Student: The target is the bacterial sulfur carrier protein ThiS: MKLRINGQFMDLDEKAITTVEDLLHSLDLGVKTVVVERNQEILLKEQHAATPVKDGDTIEIVHFVGGG

The starting design is a 92-residue minibinder: DNIIHYLIGDFSVIKKGNRYNFSIYAYEDGKNYKLQVDVFDERKGELYPYPFEFNGSKVKSLNDAKKFIQSPRFLFALKLEFGLDYFKIKLQ

Structure prediction before any mutation:
């Protein structure tokens, strides 16, 4: 499965990563406050676990790095 | 570090009787601009910098940066990170 994440293509194991939540966890962002935009649609946090990622998806992930 | 930070927007909020001043800076990083939000806690007299991580490939000028900080993506990130209810960025 190939995704475009923040402008870069990544090959991911589609057996291990099926949802946006799985993707965030694999990127070590599972506990961070992040904004995810999938195919130009902003996702609410409660939607991450139920939203599938599919081959060819465009994913934008944005977040603040802690102060200091 | 001789990188110039340009103030491109600001706003303030009051939470539990304390004013927090948010200053949004853009600065050059190669061909693109990066963003940082400084939060000044008036009660403590302390400034906290918050770099913002995003795909900046389409932000190649200060005008692009000013448009970006008005985008739903950025506004929602501010709301979530800082627990804000209502705010309006004053563009510079």
């Amino acid at each position: 499965m190939k995704l475009r994440i923040n402008g870069q293509f990544m090959d991911l194991d589609e057996k291990a990563i099926t949802t946006v939540e799985d993707l965030l966890h694999s990127l070590d962002l599972g506990v961070k406050t992040v904004v995810v935009e999938r195919n130009q649609e902003i996702l609410l946090k409660e939607q991450h676990a139920a939203t599938p990622v599919k081959d060819g998806d465009t994913i934008e992930i944005v977040h603040f790095v802690g102060g200091g | 570090d001789n990188i110039i930070h340009y103030l491109i927007g600001d706003f303030s909020v009051i939470k539990k009787g304390n004013r927090y001043n948010f200053s949004i800076y853009a600065y050059e990083d190669g061909k693109n601009y990066k963003l940082q939000v400084d939060v000044f806690d008036e009660r403590k007299g302390e400034l906290y910098p918050y770099p913002f991580e995003f795909n900046g490939s389409k932000v190649k000028s200060l005008n692009d940066a000013k448009k970006f900080i008005q985008s739903p993506r950025f506004l929602f990130a501010l709301k979530l990170e800082f627990g804000l209810d209502y705010f309006k960025i004053k563009l510079q």

How does it sit on the target?

Tutor: All the structures and binding effects here are computed, not measured. The binder's fourth strand pairs with the target, its P51 and E53 making backbone hydrogen bonds to target V65 and H63. Target F64 is surrounded by binder V37, Y50 and F52 and, from the second helix, F74, A77, L78, E81 and F82. On that helix, R73 also forms a salt bridge with target E37. Each round changes the parent sequence, meaning the best binder so far.

Student: Tell me if P51E/E53G/F76L compromises binding.

Tutor: Yes, predicted binding is compromised. In the parent, P51 and E53 lie against target V65, E53 also meets H63, and F76 covers target V35, I42 and L44. The variant has no reliable pose. Losing a rigid proline and adding a flexible glycine may loosen the pairing strand, but no single change can be blamed.

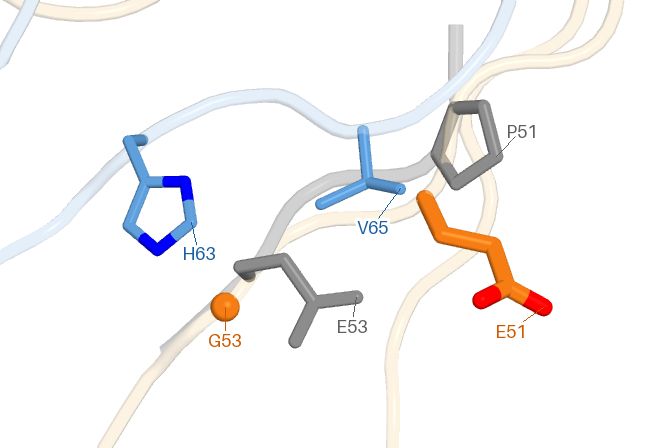
E53G and P51E beside target H63 and V65, with old side chains gray, new ones orange and target residues blue. The close-ups each come from a single predicted structure, whose polar contacts are dashed; the text goes by what most predictions agree on, which may be fewer bonds.

Student: Sort N55S into one of three bins: stronger binder, weaker binder, or no change.

Tutor: Weaker binder, by a large predicted margin. N55 sits in a binder loop and touches target N6, and with serine the complex cannot be modelled with confidence. Serine is also polar, but may be too short to reach across.

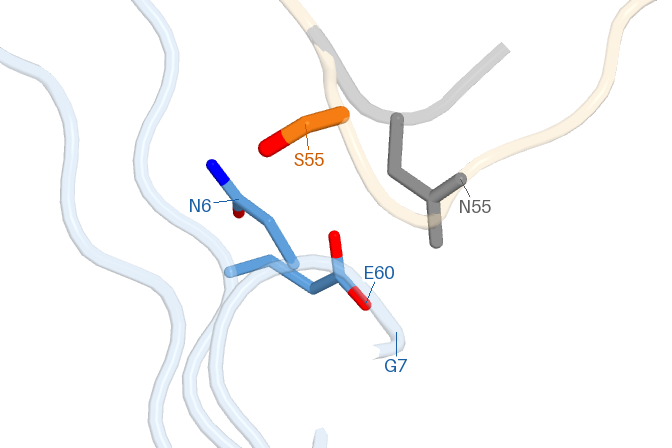
N55S, overlaid on the parent's pose, with target N6, G7 and E60.

Student: Does E53K/A77M/F82G hurt binding?

Tutor: Yes, it is predicted to hurt badly, and no dependable pose emerges. The charge beside target H63 and V65 is reversed, while around target F64 a small side chain grows and an aromatic ring disappears. Any of these could be responsible.

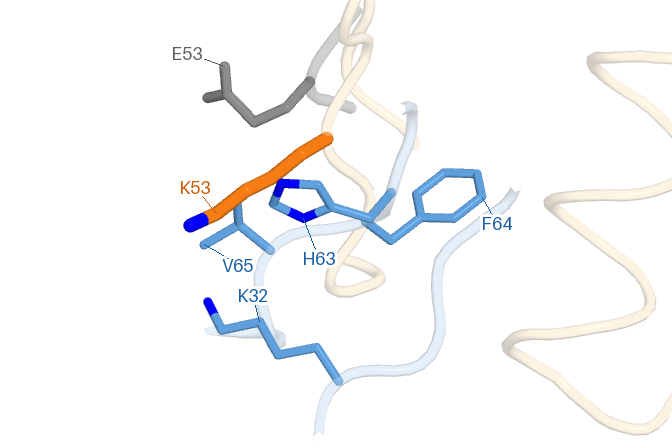
E53K, overlaid on the parent's pose, with target K32, H63, F64 and V65.

Student: Would you expect R73Y to help this binder engage the target?

Tutor: No, it is expected to hinder engagement. Arginine pairs with target E37 and rests against E60 and V62. The variant's placement is uncertain, but a bulky, uncharged ring probably suits this acidic patch less well.

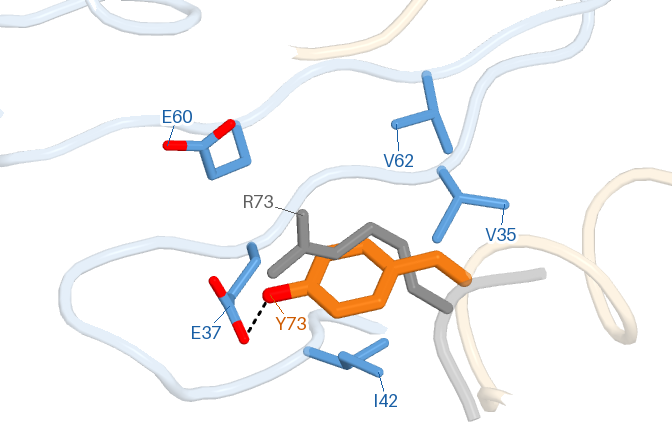
R73Y with target V35, E37, I42, E60 and V62.

Student: Tell me if F54I compromises binding.

Tutor: Yes, computed binding is weaker. F54, in the loop after the pairing strand, leans on target V62, and the isoleucine variant finds no convincing pose. The ring may matter for that contact or for the shape of the loop itself.

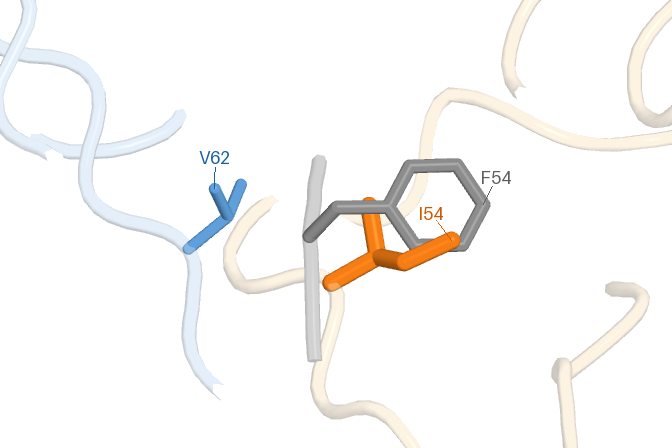
F54I beside target V62.

Student: Which bin for E53A: stronger, weaker, or no change?

Tutor: Much weaker, the prediction says, with no trustworthy pose. Alanine could in principle keep the backbone hydrogen bond to target H63, so I infer that the side chain matters too. A lone methyl group offers little surface to lay against the target's strand.

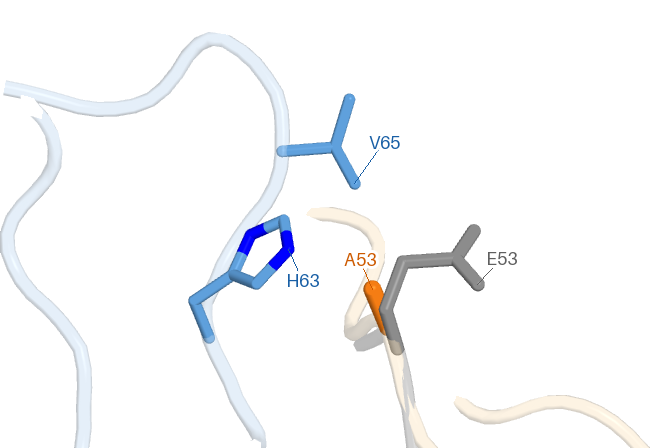
E53A beside target H63 and V65.

Student: Does L78F/L80N/F82W hurt binding?

Tutor: Yes, predicted binding suffers greatly. L78 and F82 touch target F64, and L80 touches target T33. The variant cannot be placed reliably. Larger rings might crowd F64, and asparagine tends to suit helices less than leucine does, but these effects aren't separated.

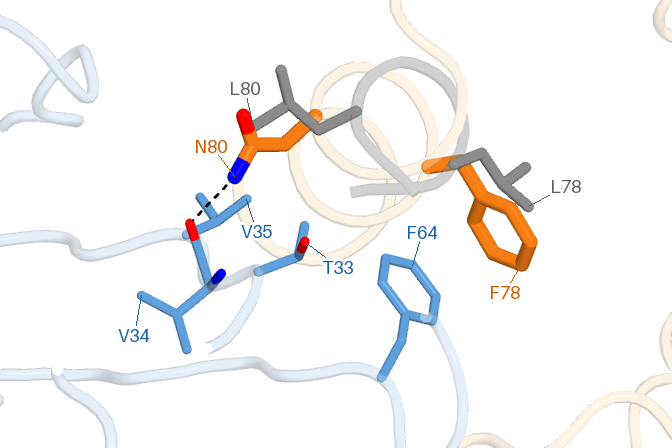
L80N and L78F with target T33, V34, V35 and F64.

Student: Would you expect R73K to help?

Tutor: Yes, it is predicted to help, and R73K joins the parent sequence. Lysine keeps the salt bridge to target E37 and the contact with V62, but no longer lies against E60. A positive charge suits this acidic spot, though the contacts don't explain why lysine beats arginine.

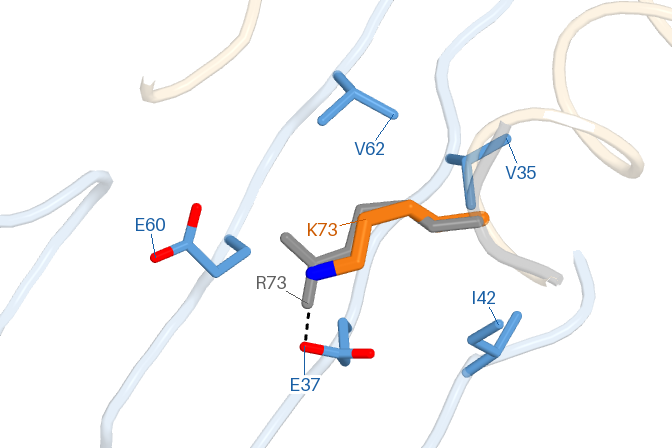
R73K with target V35, E37, I42, E60 and V62.

Student: Tell me if A77L compromises binding.

Tutor: Yes, severely, according to the prediction. A77 sits on the second helix directly against target F64, and leucine leaves no credible pose. The space probably fits a methyl group and little more, so extra hydrophobic bulk would push the helix away.

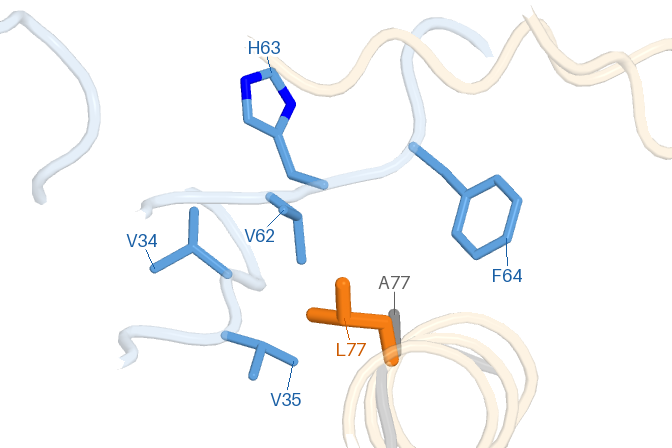
A77L, overlaid on the parent's pose, with target V34, V35, V62, H63 and F64.

Student: Sort F76L on its own: stronger, weaker, or no change.

Tutor: Essentially no predicted change, so the parent stays. Leucine keeps target V35 but loses I42, and the pose shifts. Binder P51 loses its hydrogen bond and packing with target V65. Meanwhile binder Y50 trades target G66 for G68 and a backbone hydrogen bond to G67, and binder F52 picks up G66. The gains and losses may cancel.

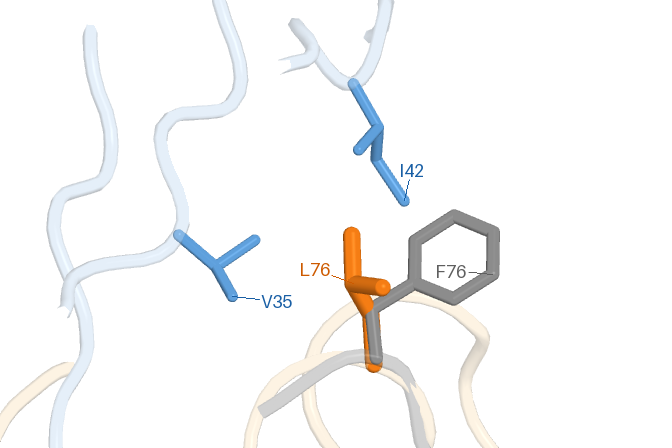
F76L beside target V35 and I42.

Student: Does F52V hurt binding?

Tutor: No, it helps predicted binding greatly and is carried forward. On the pairing strand, phenylalanine touches target V62, H63 and F64, whereas valine touches only F64. Binder F54 also loses target V62. However, binder N55 gains packing and a hydrogen bond with target E60, and K73 settles against target E37. Valine is small and favors strands, so it may let the binder seat better.

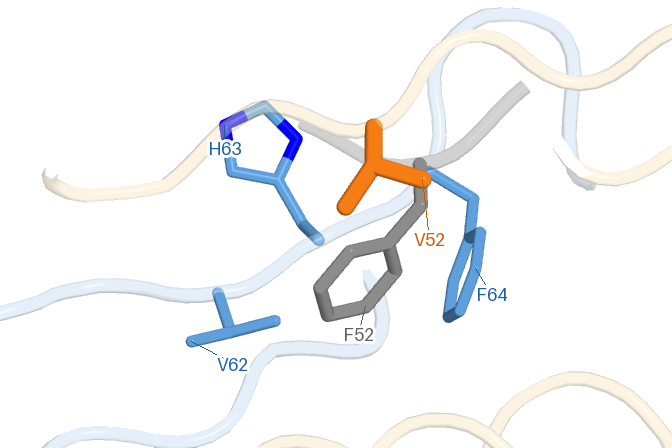
F52V with target V62, H63 and F64.

Student: Would you expect P49V/E53V/F76L to help engagement?

Tutor: Yes, it is expected to help, and all three enter the parent sequence. V49, like the proline, only grazes target V65. V53 keeps the backbone bond and packing with target H63 but loses V65, and L76 keeps target V35 while giving up I42 and L44. Target G67 now meets binder E81 instead of Y50. The valines may steady the strand, since F76L alone was about neutral in an earlier parent, but neither is tested singly.

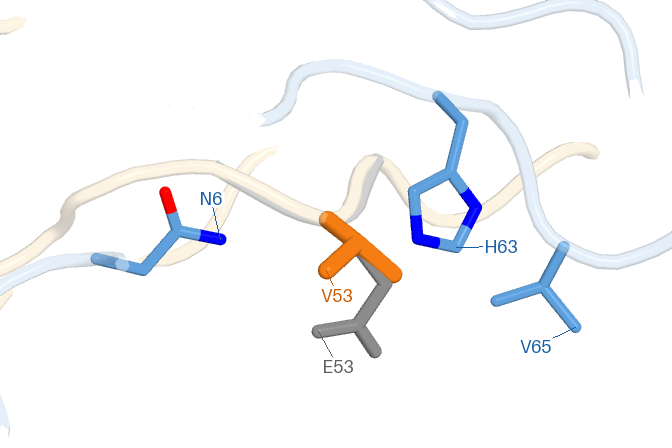
E53V with target N6, H63 and V65.

Student: Tell me if P72M compromises binding.

Tutor: No, predicted binding is intact and about the same, so the parent keeps P72. This proline on the second helix hardly reaches target I42, while methionine rests against it. An added hydrophobic contact apparently need not bring a benefit.

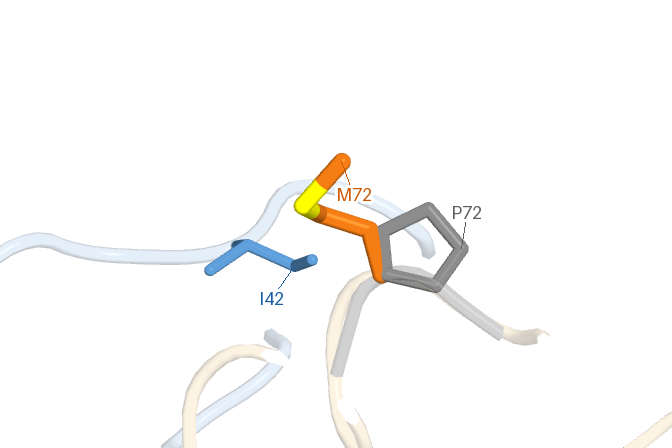
P72M beside target I42.

Student: Where does P51D fall: stronger, weaker, or no change?

Tutor: Far weaker in the prediction, with no reliable pose. Proline lies against target V65 and accepts a backbone hydrogen bond from it. Aspartate would put a charge beside that nonpolar side chain, and may also free a backbone that proline holds in position.

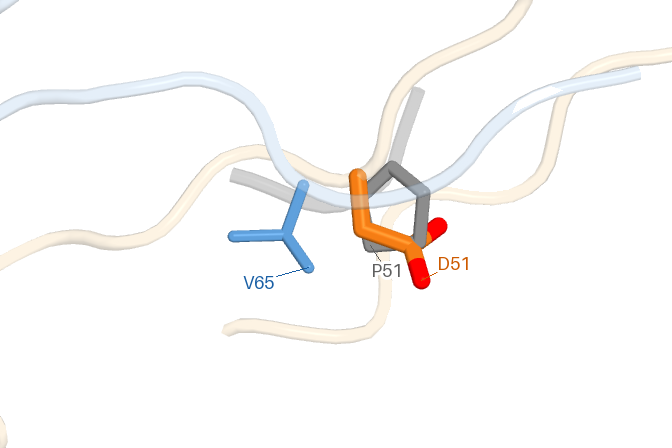
P51D beside target V65.

Student: Does Y50Q/N55K/E81L hurt binding?

Tutor: Yes, computed binding falls sharply. In the parent, Y50 covers target F64 and G66, N55 touches target N6 and hydrogen bonds to E60, and E81 touches target F64 and G67 while bonding to the backbone of G68. Leucine's side chain cannot make that bond, and glutamine lacks tyrosine's ring. With the pose unresolved, each change's share is unknown.

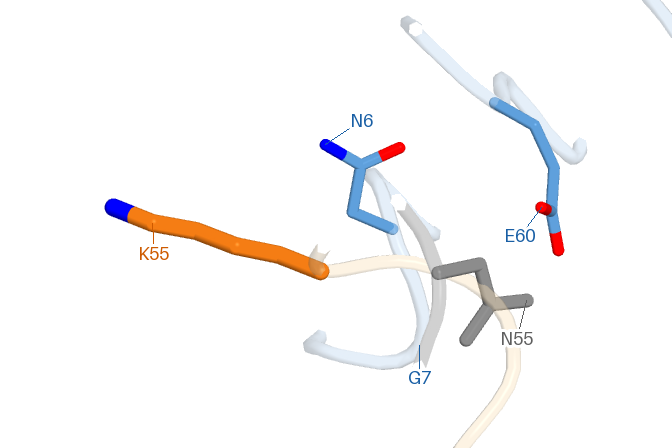
N55K with target N6, G7 and E60.

Student: Would you expect V53N/F68L/L80N to help?

Tutor: No, it is predicted to hinder engagement greatly. N53 keeps its contacts with target H63 and even adds a hydrogen bond. Position 68, on the binder's first helix, loses a faint touch on target V62, and position 80 stays marginal. Binder K73, F74 and E81 lose packing on target E37, F64 and G67 respectively, though Y50 regains G67. The changes may together unsettle the helices, at more cost than a new bond repays.

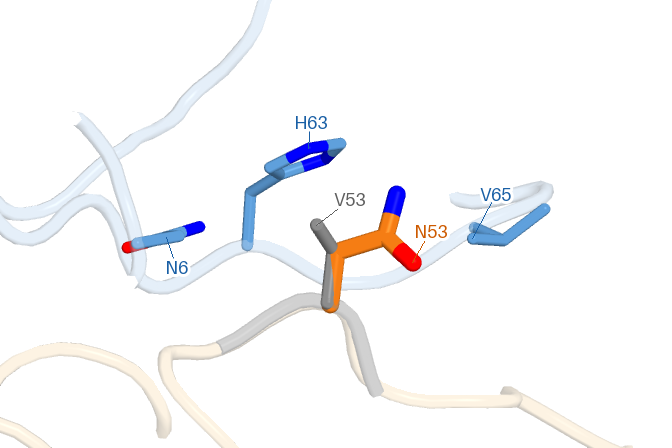
V53N with target N6, H63 and V65.

Student: Tell me if N55Q compromises binding.

Tutor: Yes, modelled binding is weaker. Glutamine still touches target N6 and E60 and adds G7, but its hydrogen bond with E60 now involves backbone. Since the shorter serine also lost, asparagine's particular reach and geometry seem to suit this loop.

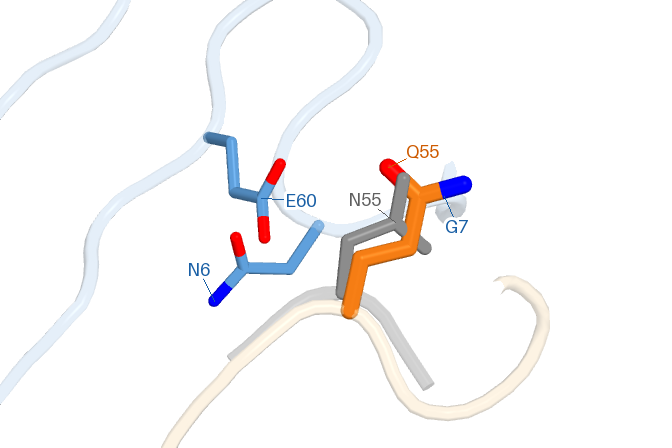
N55Q with target N6, G7 and E60.

Student: Does K73H hurt binding?

Tutor: No, predicted binding is essentially unchanged, and lysine stays. In this parent, K73 forms salt bridges with target E37 and E60 and touches I42 and V62. Histidine instead hydrogen bonds to target E37 and the backbone of V35, while lying against both, as well as E60 and V62. Those contacts may compensate for the lost salt bridges in a way the larger tyrosine could not.

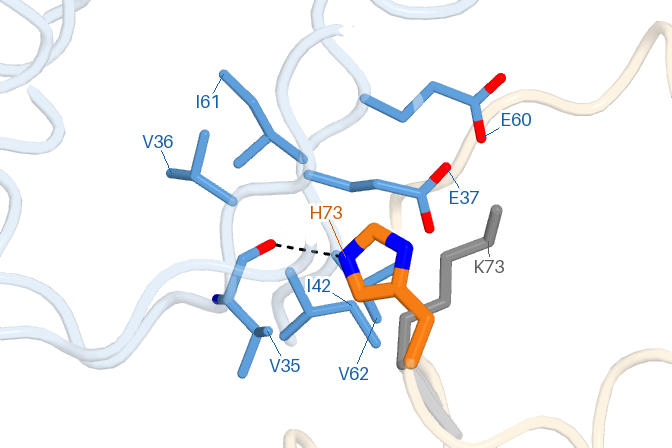
K73H with target V35, V36, E37, I42, E60, I61 and V62.

Student: Which design comes out best overall?

Tutor: The one carrying P49V/F52V/E53V/R73K/F76L: DNIIHYLIGDFSVIKKGNRYNFSIYAYEDGKNYKLQVDVFDERKGELYVYPVVFNGSKVKSLNDAKKFIQSPKFLLALKLEFGLDYFKIKLQ

Its predicted binding is far better than the starting design's, and its interface is modelled with confidence.

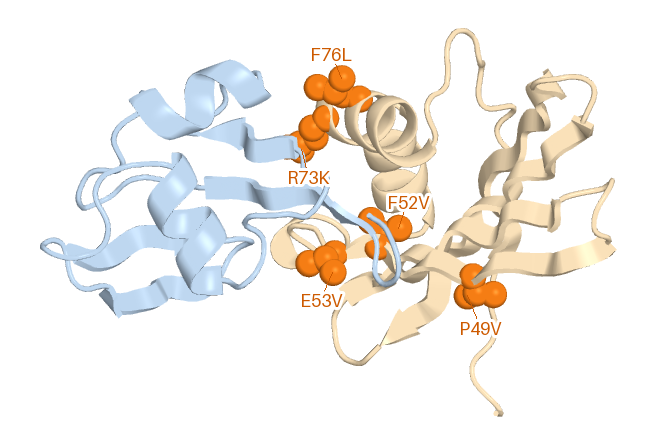
The final complex, with the target pale blue, the binder pale orange and side chains that differ from the start as orange spheres.

Student: So what does this target want from a binder?

Tutor: The predictions favor a strand that pairs with target H63 and V65, with proline at binder position 51 and a compact valine at 52. Valines at 49 and 53 do well as part of a combined change. Target F64 is enclosed by binder V37, Y50, V52, F74, A77, L78, E81 and F82, a mostly hydrophobic lining in which 77 seems best kept small.

Beside that, they favor polar partners for target E37 and E60: lysine or histidine at binder position 73 and asparagine at 55, with binder K58 adding a salt bridge to E60. Phenylalanine is preferred to isoleucine at 54, while 72 tolerates methionine and 76 takes leucine or phenylalanine.

They disfavor aspartate at 51, alanine at 53, serine or glutamine at 55, tyrosine at 73 and leucine at 77. Throughout, side chains that fit the site appear to matter more than extra contacts.